# A nanobody meets the helices of acylphosphatase

An arginine extends from a helix of acylphosphatase, offering a partner both a positive charge and a long carbon stalk to lean on. It belongs to a site that also includes leucines and alanines from two helices and a stretch of backbone near the end of the chain. Here we follow a nanobody against that site, one mutant at a time. All structures and binding effects are computed estimates that only experiments could confirm.

The target sequence: MRRARVLVAGRVQGVGFRAATRERALALGLTGRVANRPDGRVVAEVQGPEAAVAAFLAWVRTGPPWARVERVEAEDLPPDPAETRFEIRPFPWGGAS

The starting nanobody: DVQLVESGGGLVQAGGSLGLSCAASGTLSKYHLWGWYRQAPGKQREMVATSTSLGVTDYADSAKGRFTISRDNAKNTVYLQMNSLKPEDTAVYYCNYRGIGSDTPSKDYWGQGTQVTVSS

In silico complex, binder last:
């Protein structure tokens, strides 16, 4: 079980990025969430089998056809065993600091 | 509403091979995660191999290089080919099917388990 957070910069909002992220994550058996940030970036957290998380992180460097991904920042997080789905959610997520 | 039927377990000499299969029936999810897990006496159940809807596979370190997970989507069946078996591989092997949901929680289904015994 691996959990990763990714921040995606470029032309990534208004191009179907969040929907594509959900579809990719579901196909890879991942739980997590995705949102647009006010600064124009997309943030996602994905969780599941180690190879599936790695495959997601590789895909996000390209994203959907209409996106132009310029930079990807990734970091590992502690797993959340209570998480059972993948959601498109508004940012910020619960106001956590 | 998903039923899993495992087969292929048995007794084998160390160094030998076995193939396990698990057929799913019922209402299957578009997105899913197949898994093979095992539980030896006195131990916790552990992941052996997983396969995503896109065919991305993952293996426990103890299984890498010796075991192969594969699938036949037309038959809704997952396989575990186990080669170079060791006494340490002796366990009950369980098939897992996790239906992946977006609007609903993911749900796990488990097979009844099949015994694999590796003698020295």
């Amino acid at each position: 079980m691996r959990r990763a957070r990714v921040l995606v910069a470029g032309r990534v909002q208004g191009v179907g990025f969040r929907a594509a992220t959900r579809e990719r994550a579901l196909a890879l058996g991942l739980t997590g969430r995705v949102a647009n940030r006010p600064d124009g970036r997309v943030v996602a957290e994905v969780q599941g089998p180690e190879a599936a998380v790695a495959a997601f992180l590789a895909w996000v460097r390209t994203g959907p056809p209409w996106a132009r991904v310029e930079r990807v920042e990734a970091e590992d997080l502690p797993p959340d065993p209570a998480e059972t789905r993948f959601e498109i959610r508004p940012f910020p997520w619960g106001g956590a600091s | 509403d998903v039923q899993l039927v495992e087969s292929g377990g048995g007794l084998v000499q160390a160094g030998g091979s076995l193939g396990l299969s698990c057929a799913a029936s019922g209402t299957l999810s578009k997105y899913h995660l197949w898994g093979w897990y095992r539980q030896a006496p006195g131990k916790q159940r552990e992941m052996v191999a997983t396969s995503t809807s896109l065919g991305v596979t993952d293996y426990a370190d103890s299984a890498k290089g010796r075991f192969t997970i594969s699938r036949d989507n037309a038959k809704n069946t997952v396989y575990l080919q186990m080669n170079s078996l060791k006494p340490e591989d002796t366990a009950v092997y369980y098939c897992n099917y996790r239906g992946i949901g977006s609007d609903t929680p993911s749900k796990d289904y488990w097979g009844q388990g099949t015994q694999v015994t590796v003698s020295s």

Residues are numbered sequentially along each chain, not by an antibody scheme. Each mutant is built on the working design, the best one so far, and compared with it. Of the nanobody's binding loops, CDR1 meets the target's first helix, CDR2 spans both helices, and CDR3 reaches from the target's Arg22 to its Thr84, Arg85 and Phe86.

## Along the first helix

What does Tyr31→Arg do in the nanobody's CDR1? Predicted affinity decreases sharply. Tyr31 hydrogen bonds to the target's Glu23 and rests against Leu26 and Ala27, whereas the mutant cannot be placed reliably. Arginine could in principle pair with the glutamate, but it is probably a poor substitute for a ring on that nonpolar surface.

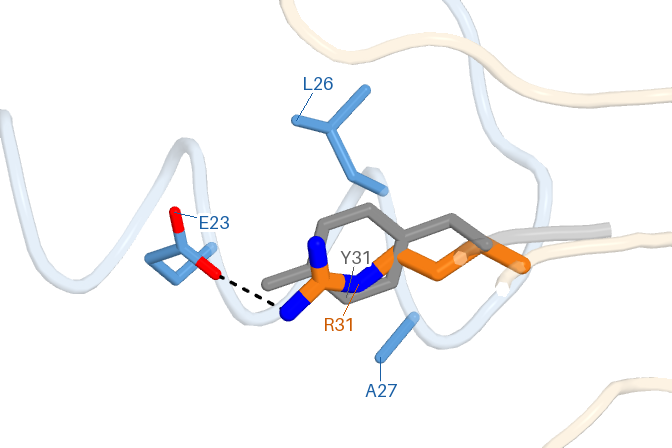
Tyr31→Arg, with the old side chain in gray, the new one in orange, and target residues Glu23, Leu26 and Ala27 in blue. Each close-up shows one of several predicted models, with close polar atoms joined by dashes; the text follows the consensus of the predictions, so the two can differ.

How about Leu33→Thr + Ser102→Tyr, in CDR1 and CDR3? Predicted affinity holds about level, and the pair is not kept. Thr33 loses leucine's contact with the target's Pro49. Tyr102 gives up serine's hydrogen bonds to the target's Arg22 and Phe86 backbone, but lies along Arg22, Glu23 and Leu26 and bonds to Glu23. The binder's Asp103 also gains a salt bridge to Arg22, so gains and losses may cancel.

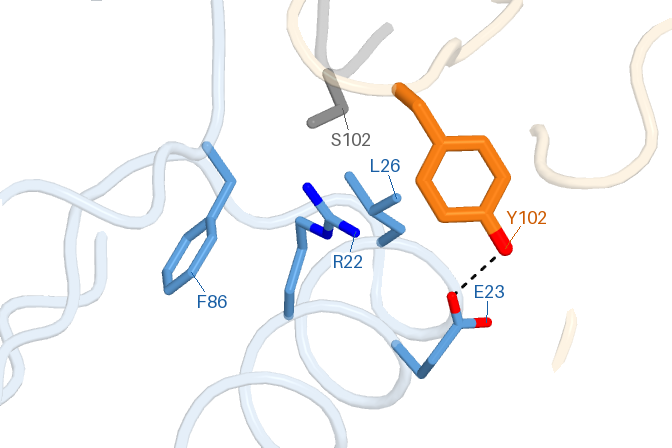
Ser102→Tyr among the target's Arg22, Glu23, Leu26 and Phe86.

## CDR2 and its neighboring loops

Does Val56→Ile + Thr104→Ile make a difference? The pair is expected to hurt. Like valine, Ile56 sits against the target's Leu28, Ala51 and Ala55, while CDR3 position 104 stays at the fringe near Arg85. The extra carbon may fit awkwardly between the helices, but the contacts show no clear cause.

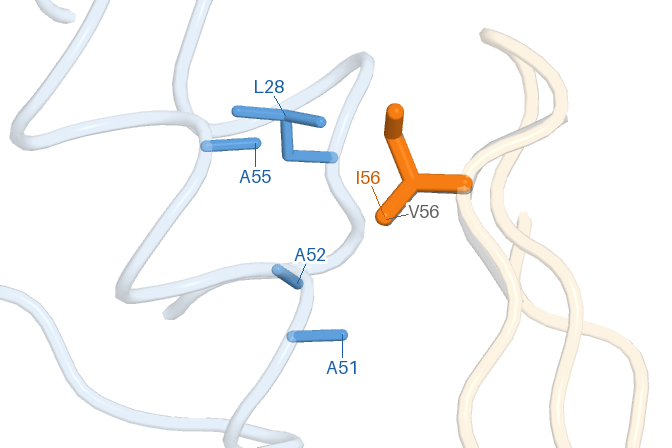
Val56→Ile beside the target's Leu28, Ala51, Ala52 and Ala55.

What follows from Ser53→Arg + Ser102→Asn? Predicted affinity decreases. Arg53 only grazes the target's Ala27, and the backbone hydrogen bonds to that alanine from binder positions 53 and 54 disappear. Asn102 still bonds to the target's Arg22 but lets go of Leu26 and Phe86. Either change could be responsible.

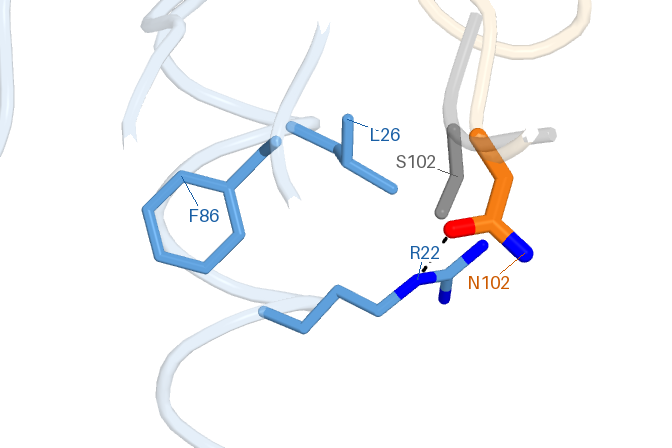
Ser102→Asn with the target's Arg22, Leu26 and Phe86.

And Tyr31→Leu + Ser53→Arg? This combination is expected to hurt badly, and no convincing complex emerges. Leucine is nonpolar but cannot supply tyrosine's hydrogen bond to the target's Glu23. Arginine may meanwhile disturb the close approach that Ser53 makes to Ala27.

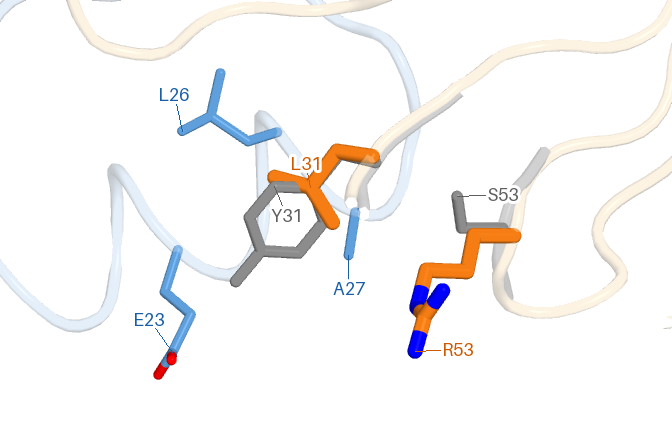
Tyr31→Leu + Ser53→Arg near the target's Glu23, Leu26 and Ala27.

What happens when Thr52→Asp puts a charge in CDR2? There is a large decrease in predicted affinity. Thr52 rests on the target's Leu28, while the mutant's position on the target is uncertain. A likely reason is that a carboxylate is costly to strip of water, and a leucine offers nothing in return.

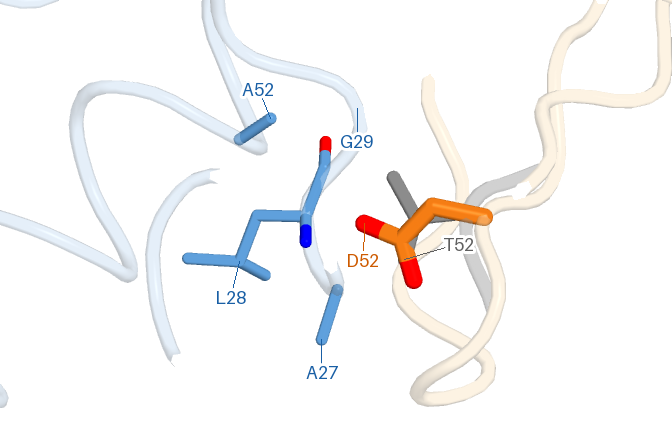
Thr52→Asp with the target's Ala27, Leu28, Gly29 and Ala52.

How does Val56→Leu + Ser102→Gly fare? Predicted affinity decreases, leaving the starting nanobody as the working design. Leu56 touches the target's Ala51 and Ala52 but loses Leu28 and Ala55, so it no longer bridges the helices. Gly102 bonds to the target's Phe86 backbone. Elsewhere in the binder, Asp103 gains a salt bridge to Arg22 and Leu54 loses its backbone bond to Ala27.

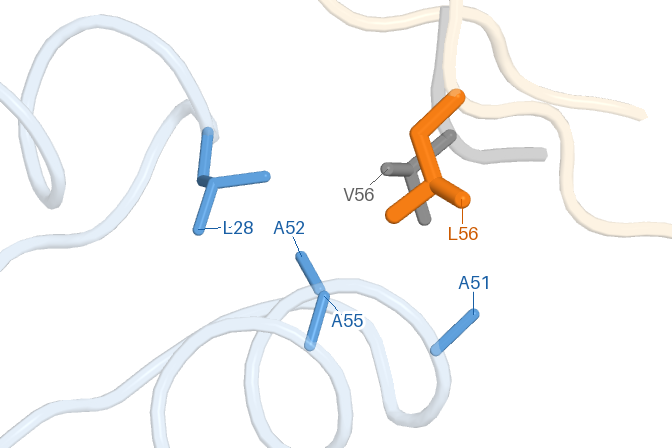
Val56→Leu beside the target's Leu28, Ala51, Ala52 and Ala55.

## CDR3 and the rim of the site

What does Ser102→Gly do alone? Predicted affinity increases, and this mutant becomes the working design. Serine's contacts with the target's Arg22 and Leu26 go, but glycine bonds backbone to backbone with Phe86, and the binder's Asp103 pairs with Arg22. That trade seems to outweigh the loss of Leu54's backbone bond to the target's Ala27. It also identifies Val56→Leu as the harmful part of the previous mutant.

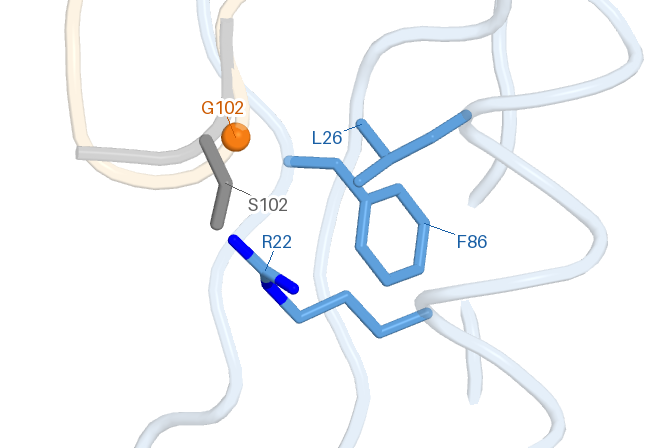
Ser102→Gly with the target's Arg22, Leu26 and Phe86.

Does Thr57→His + Gly101→Glu shift the balance? Predicted affinity is essentially unchanged, so neither is carried forward. Position 57 skims the target's Ala51 either way, and position 101 trades a glancing approach to Thr84 and Arg85 for one to Arg22. The binder regains the bond from Leu54 to Ala27 but loses the one from Gly102 to Phe86, perhaps an even exchange.

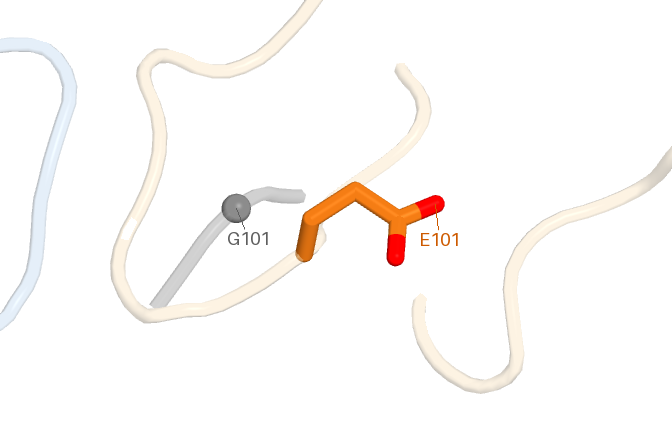
Gly101→Glu, with no target residue near enough to be drawn.

What comes of Gly102→Ser + Pro105→Val? Predicted affinity decreases steeply. Ser102 bonds through its backbone to the target's Arg22, replacing glycine's link to Phe86, and Val105 loses proline's packing against Arg85. Restoring serine undoes the earlier gain, but the size of the drop suggests that proline matters too, perhaps because its ring steadies the loop.

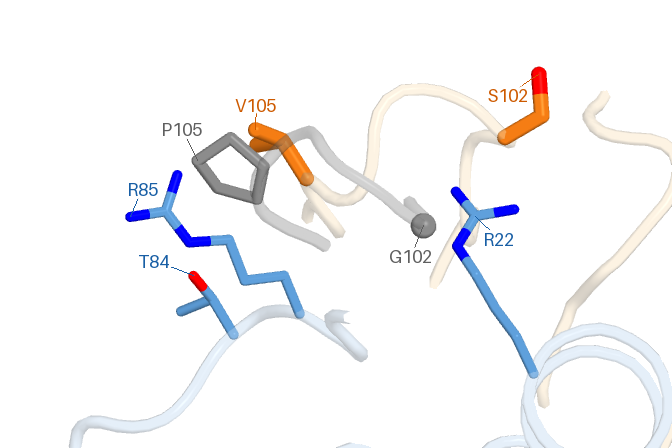
Gly102→Ser + Pro105→Val near the target's Arg22, Thr84 and Arg85, with the old binder laid onto the new pose.

And Gly102→Ser + Ser106→Lys? These changes are expected to hurt greatly, with no dependable bound structure to inspect. In the working design, Gly102 bonds to the target's Phe86, and Ser106 holds the Thr84 backbone through both its own backbone and its hydroxyl. Lysine probably cannot copy that short-range grip, although its effect is not separated here.

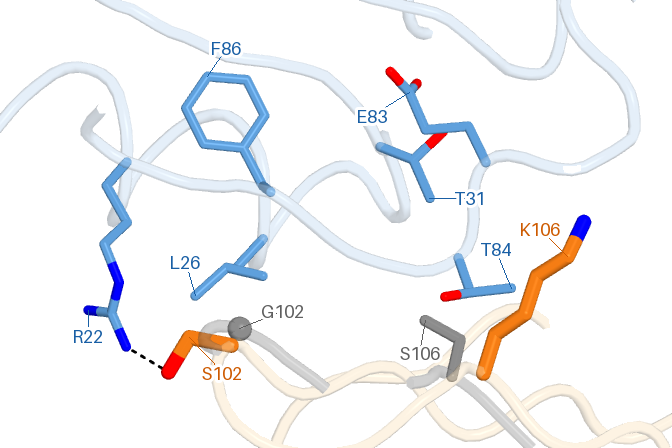
Gly102→Ser + Ser106→Lys amid target residues including Arg22, Thr84 and Phe86.

## Across both helices

What is the effect of Tyr31→Ser + Leu54→Arg? Predicted affinity decreases by a wide margin, and the modelled nanobody finds no settled position. Serine removes the ring that covers the target's Leu26 and Ala27. Leu54 normally lies against the target's Arg24, Ala27 and Leu28, so arginine there could both spoil nonpolar packing and bring like charges together.

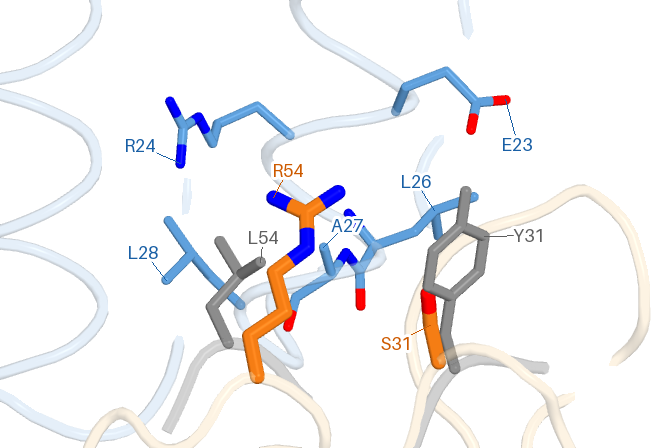
Tyr31→Ser + Leu54→Arg laid onto the earlier design's pose, beside the target's Glu23, Arg24, Leu26, Ala27 and Leu28.

Where does Thr57→Asp + Asp103→Glu lead? The pair is expected to be roughly neutral and is set aside. Position 57 again stays at the margin of the target's Ala51. Glu103 keeps aspartate's charge but loses the salt bridge, only brushing the target's Arg22, Arg85 and Phe86. The contacts do not explain why this costs so little, which cautions against giving that bridge too much credit.

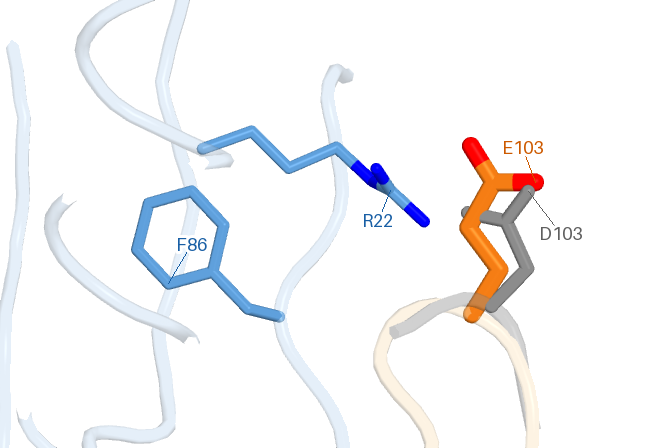
Asp103→Glu with the target's Arg22 and Phe86.

How does the design respond to Asp58→Gln + Pro105→Val? Its predicted affinity decreases dramatically. Gln58 keeps aspartate's hydrogen bonds to the backbone of the target's Glu50 and Ala51, but no longer presses against Pro49 or Glu50. Val105 loosens the contact with Arg85, and the binder's Gly102 loses its bond to Phe86. Both mutants carrying Val105 fare badly, which casts suspicion on it without isolating it.

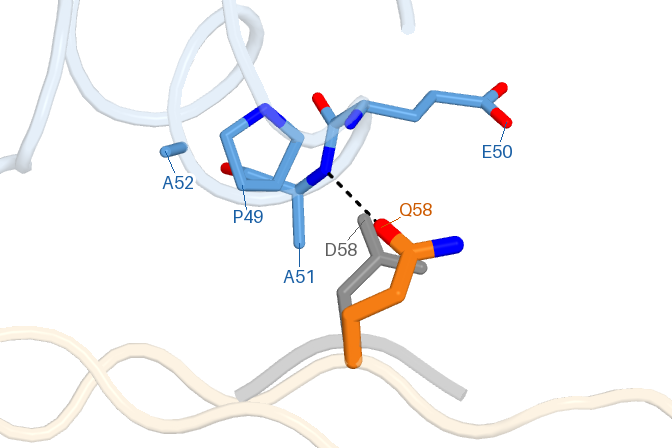
Asp58→Gln beside the target's Pro49, Glu50, Ala51 and Ala52.

What about Val56→Ala + Gly102→Arg? The pair is expected to hurt severely, and the arrangement of the complex becomes unclear. Alanine is probably too short to fill valine's place among the target's Leu28, Ala51 and Ala55. Arginine, replacing the glycine that bonds to Phe86, would also put a positive charge near the target's Arg22.

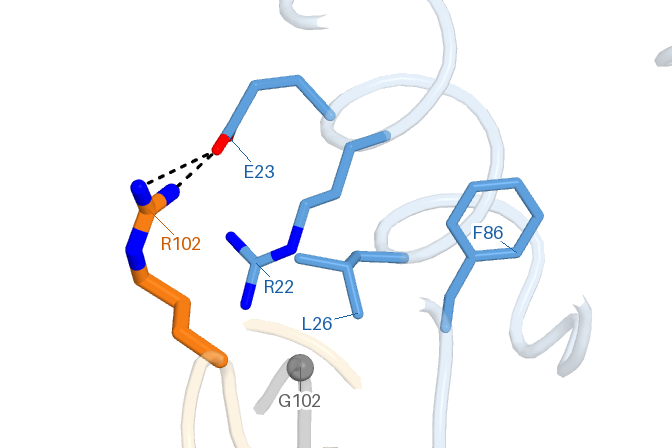
Gly102→Arg with the target's Arg22, Glu23, Leu26 and Phe86.

What does Ser53→Thr + Ile100→Phe bring? It is expected to help, and both changes enter the working design. Thr53 preserves serine's packing and backbone bond with the target's Ala27, while Phe100 covers Leu26 and Gly29 as isoleucine does. The binder's Leu54 recovers its bond to Ala27, and Gly102 loses its bond to Phe86. A flat ring may suit the open surface over a glycine, or threonine may steady CDR2, but the credit cannot be divided.

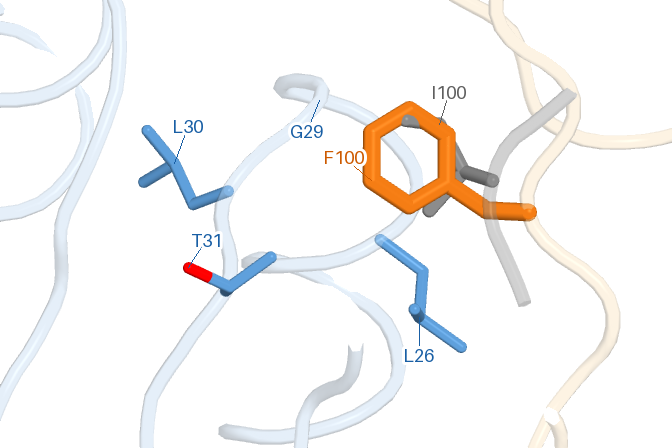
Ile100→Phe with the target's Leu26, Gly29, Leu30 and Thr31.

How does Asp58→Ser + Gly102→Thr turn out? Predicted affinity increases, so the working design takes both. Ser58 retains only the hydrogen bond to the target's Ala51 backbone, but removing a negative charge near Glu50 may compensate. Thr102 leans on the target's Arg22, where glycine by now makes little contact. Either or both could account for the gain.

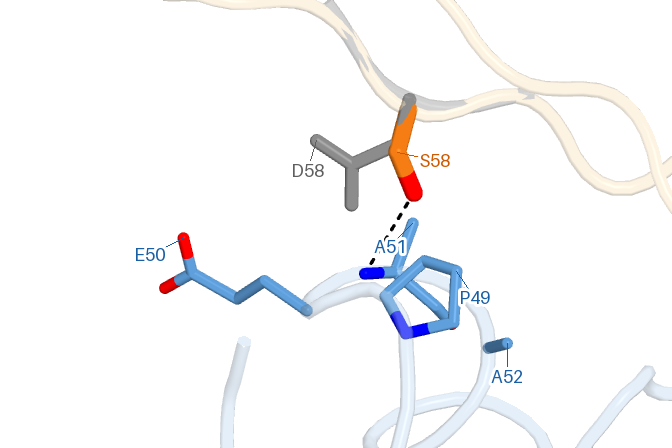
Asp58→Ser beside the target's Pro49, Glu50, Ala51 and Ala52.

What happens with Tyr31→Ile + Phe100→Leu? Predicted affinity decreases markedly, and the working design stands. The mutant yields no trustworthy binding geometry. Both original rings lie on the target's Leu26, with Tyr31 also reaching Glu23 and Ala27 and Phe100 reaching Gly29. Nonpolar character alone seems insufficient for at least one of these positions.

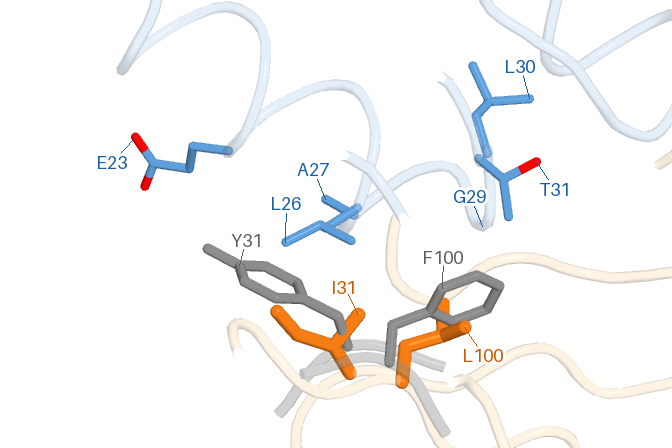
Tyr31→Ile + Phe100→Leu near target residues including Glu23, Leu26, Ala27 and Gly29.

## The whole interface

The best design overall carries Ser53→Thr + Asp58→Ser + Ile100→Phe + Ser102→Thr. Its predicted affinity is far higher than that of the starting nanobody, and its interface is modelled with confidence.

Its sequence: DVQLVESGGGLVQAGGSLGLSCAASGTLSKYHLWGWYRQAPGKQREMVATSTTLGVTSYADSAKGRFTISRDNAKNTVYLQMNSLKPEDTAVYYCNYRGFGTDTPSKDYWGQGTQVTVSS

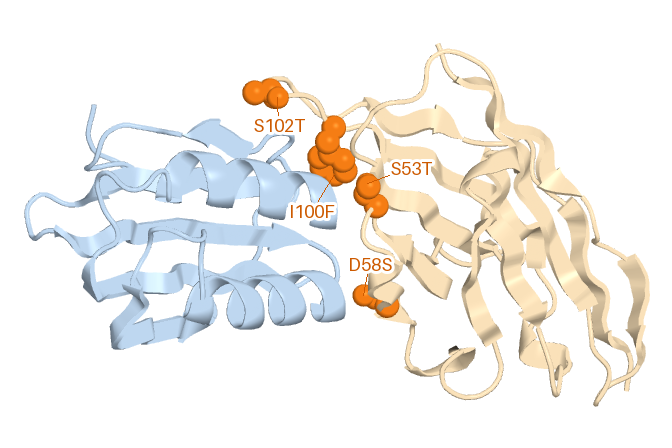
The final complex, with the target in pale blue, the binder in pale orange, and side chains that differ from the start as orange spheres.

The predictions favor a binder that covers the target's Leu26, Ala27, Leu28 and Gly29 with closely fitting, uncharged side chains. That means tyrosine at binder position 31, which also bonds to Glu23, phenylalanine at 100 and leucine at 54. Small residues suit 52 and 53, where the loop runs close to the helix, and valine at 56 bridges the two helices.

Around this center, they favor serine at 58 together with threonine at 102. In CDR3, Asp103, Pro105 and Ser106 hold the target's Arg22, Arg85 and Thr84 respectively, although 103 appears to accept glutamate. Peripheral positions 57 and 101 also look tolerant.

The clearest things to avoid are arginine at 31, aspartate at 52 and leucine at 56. Evidence from paired changes also argues against other replacements for Tyr31 or Val56, arginine at 53, 54 or 102, valine at 105 and lysine at 106.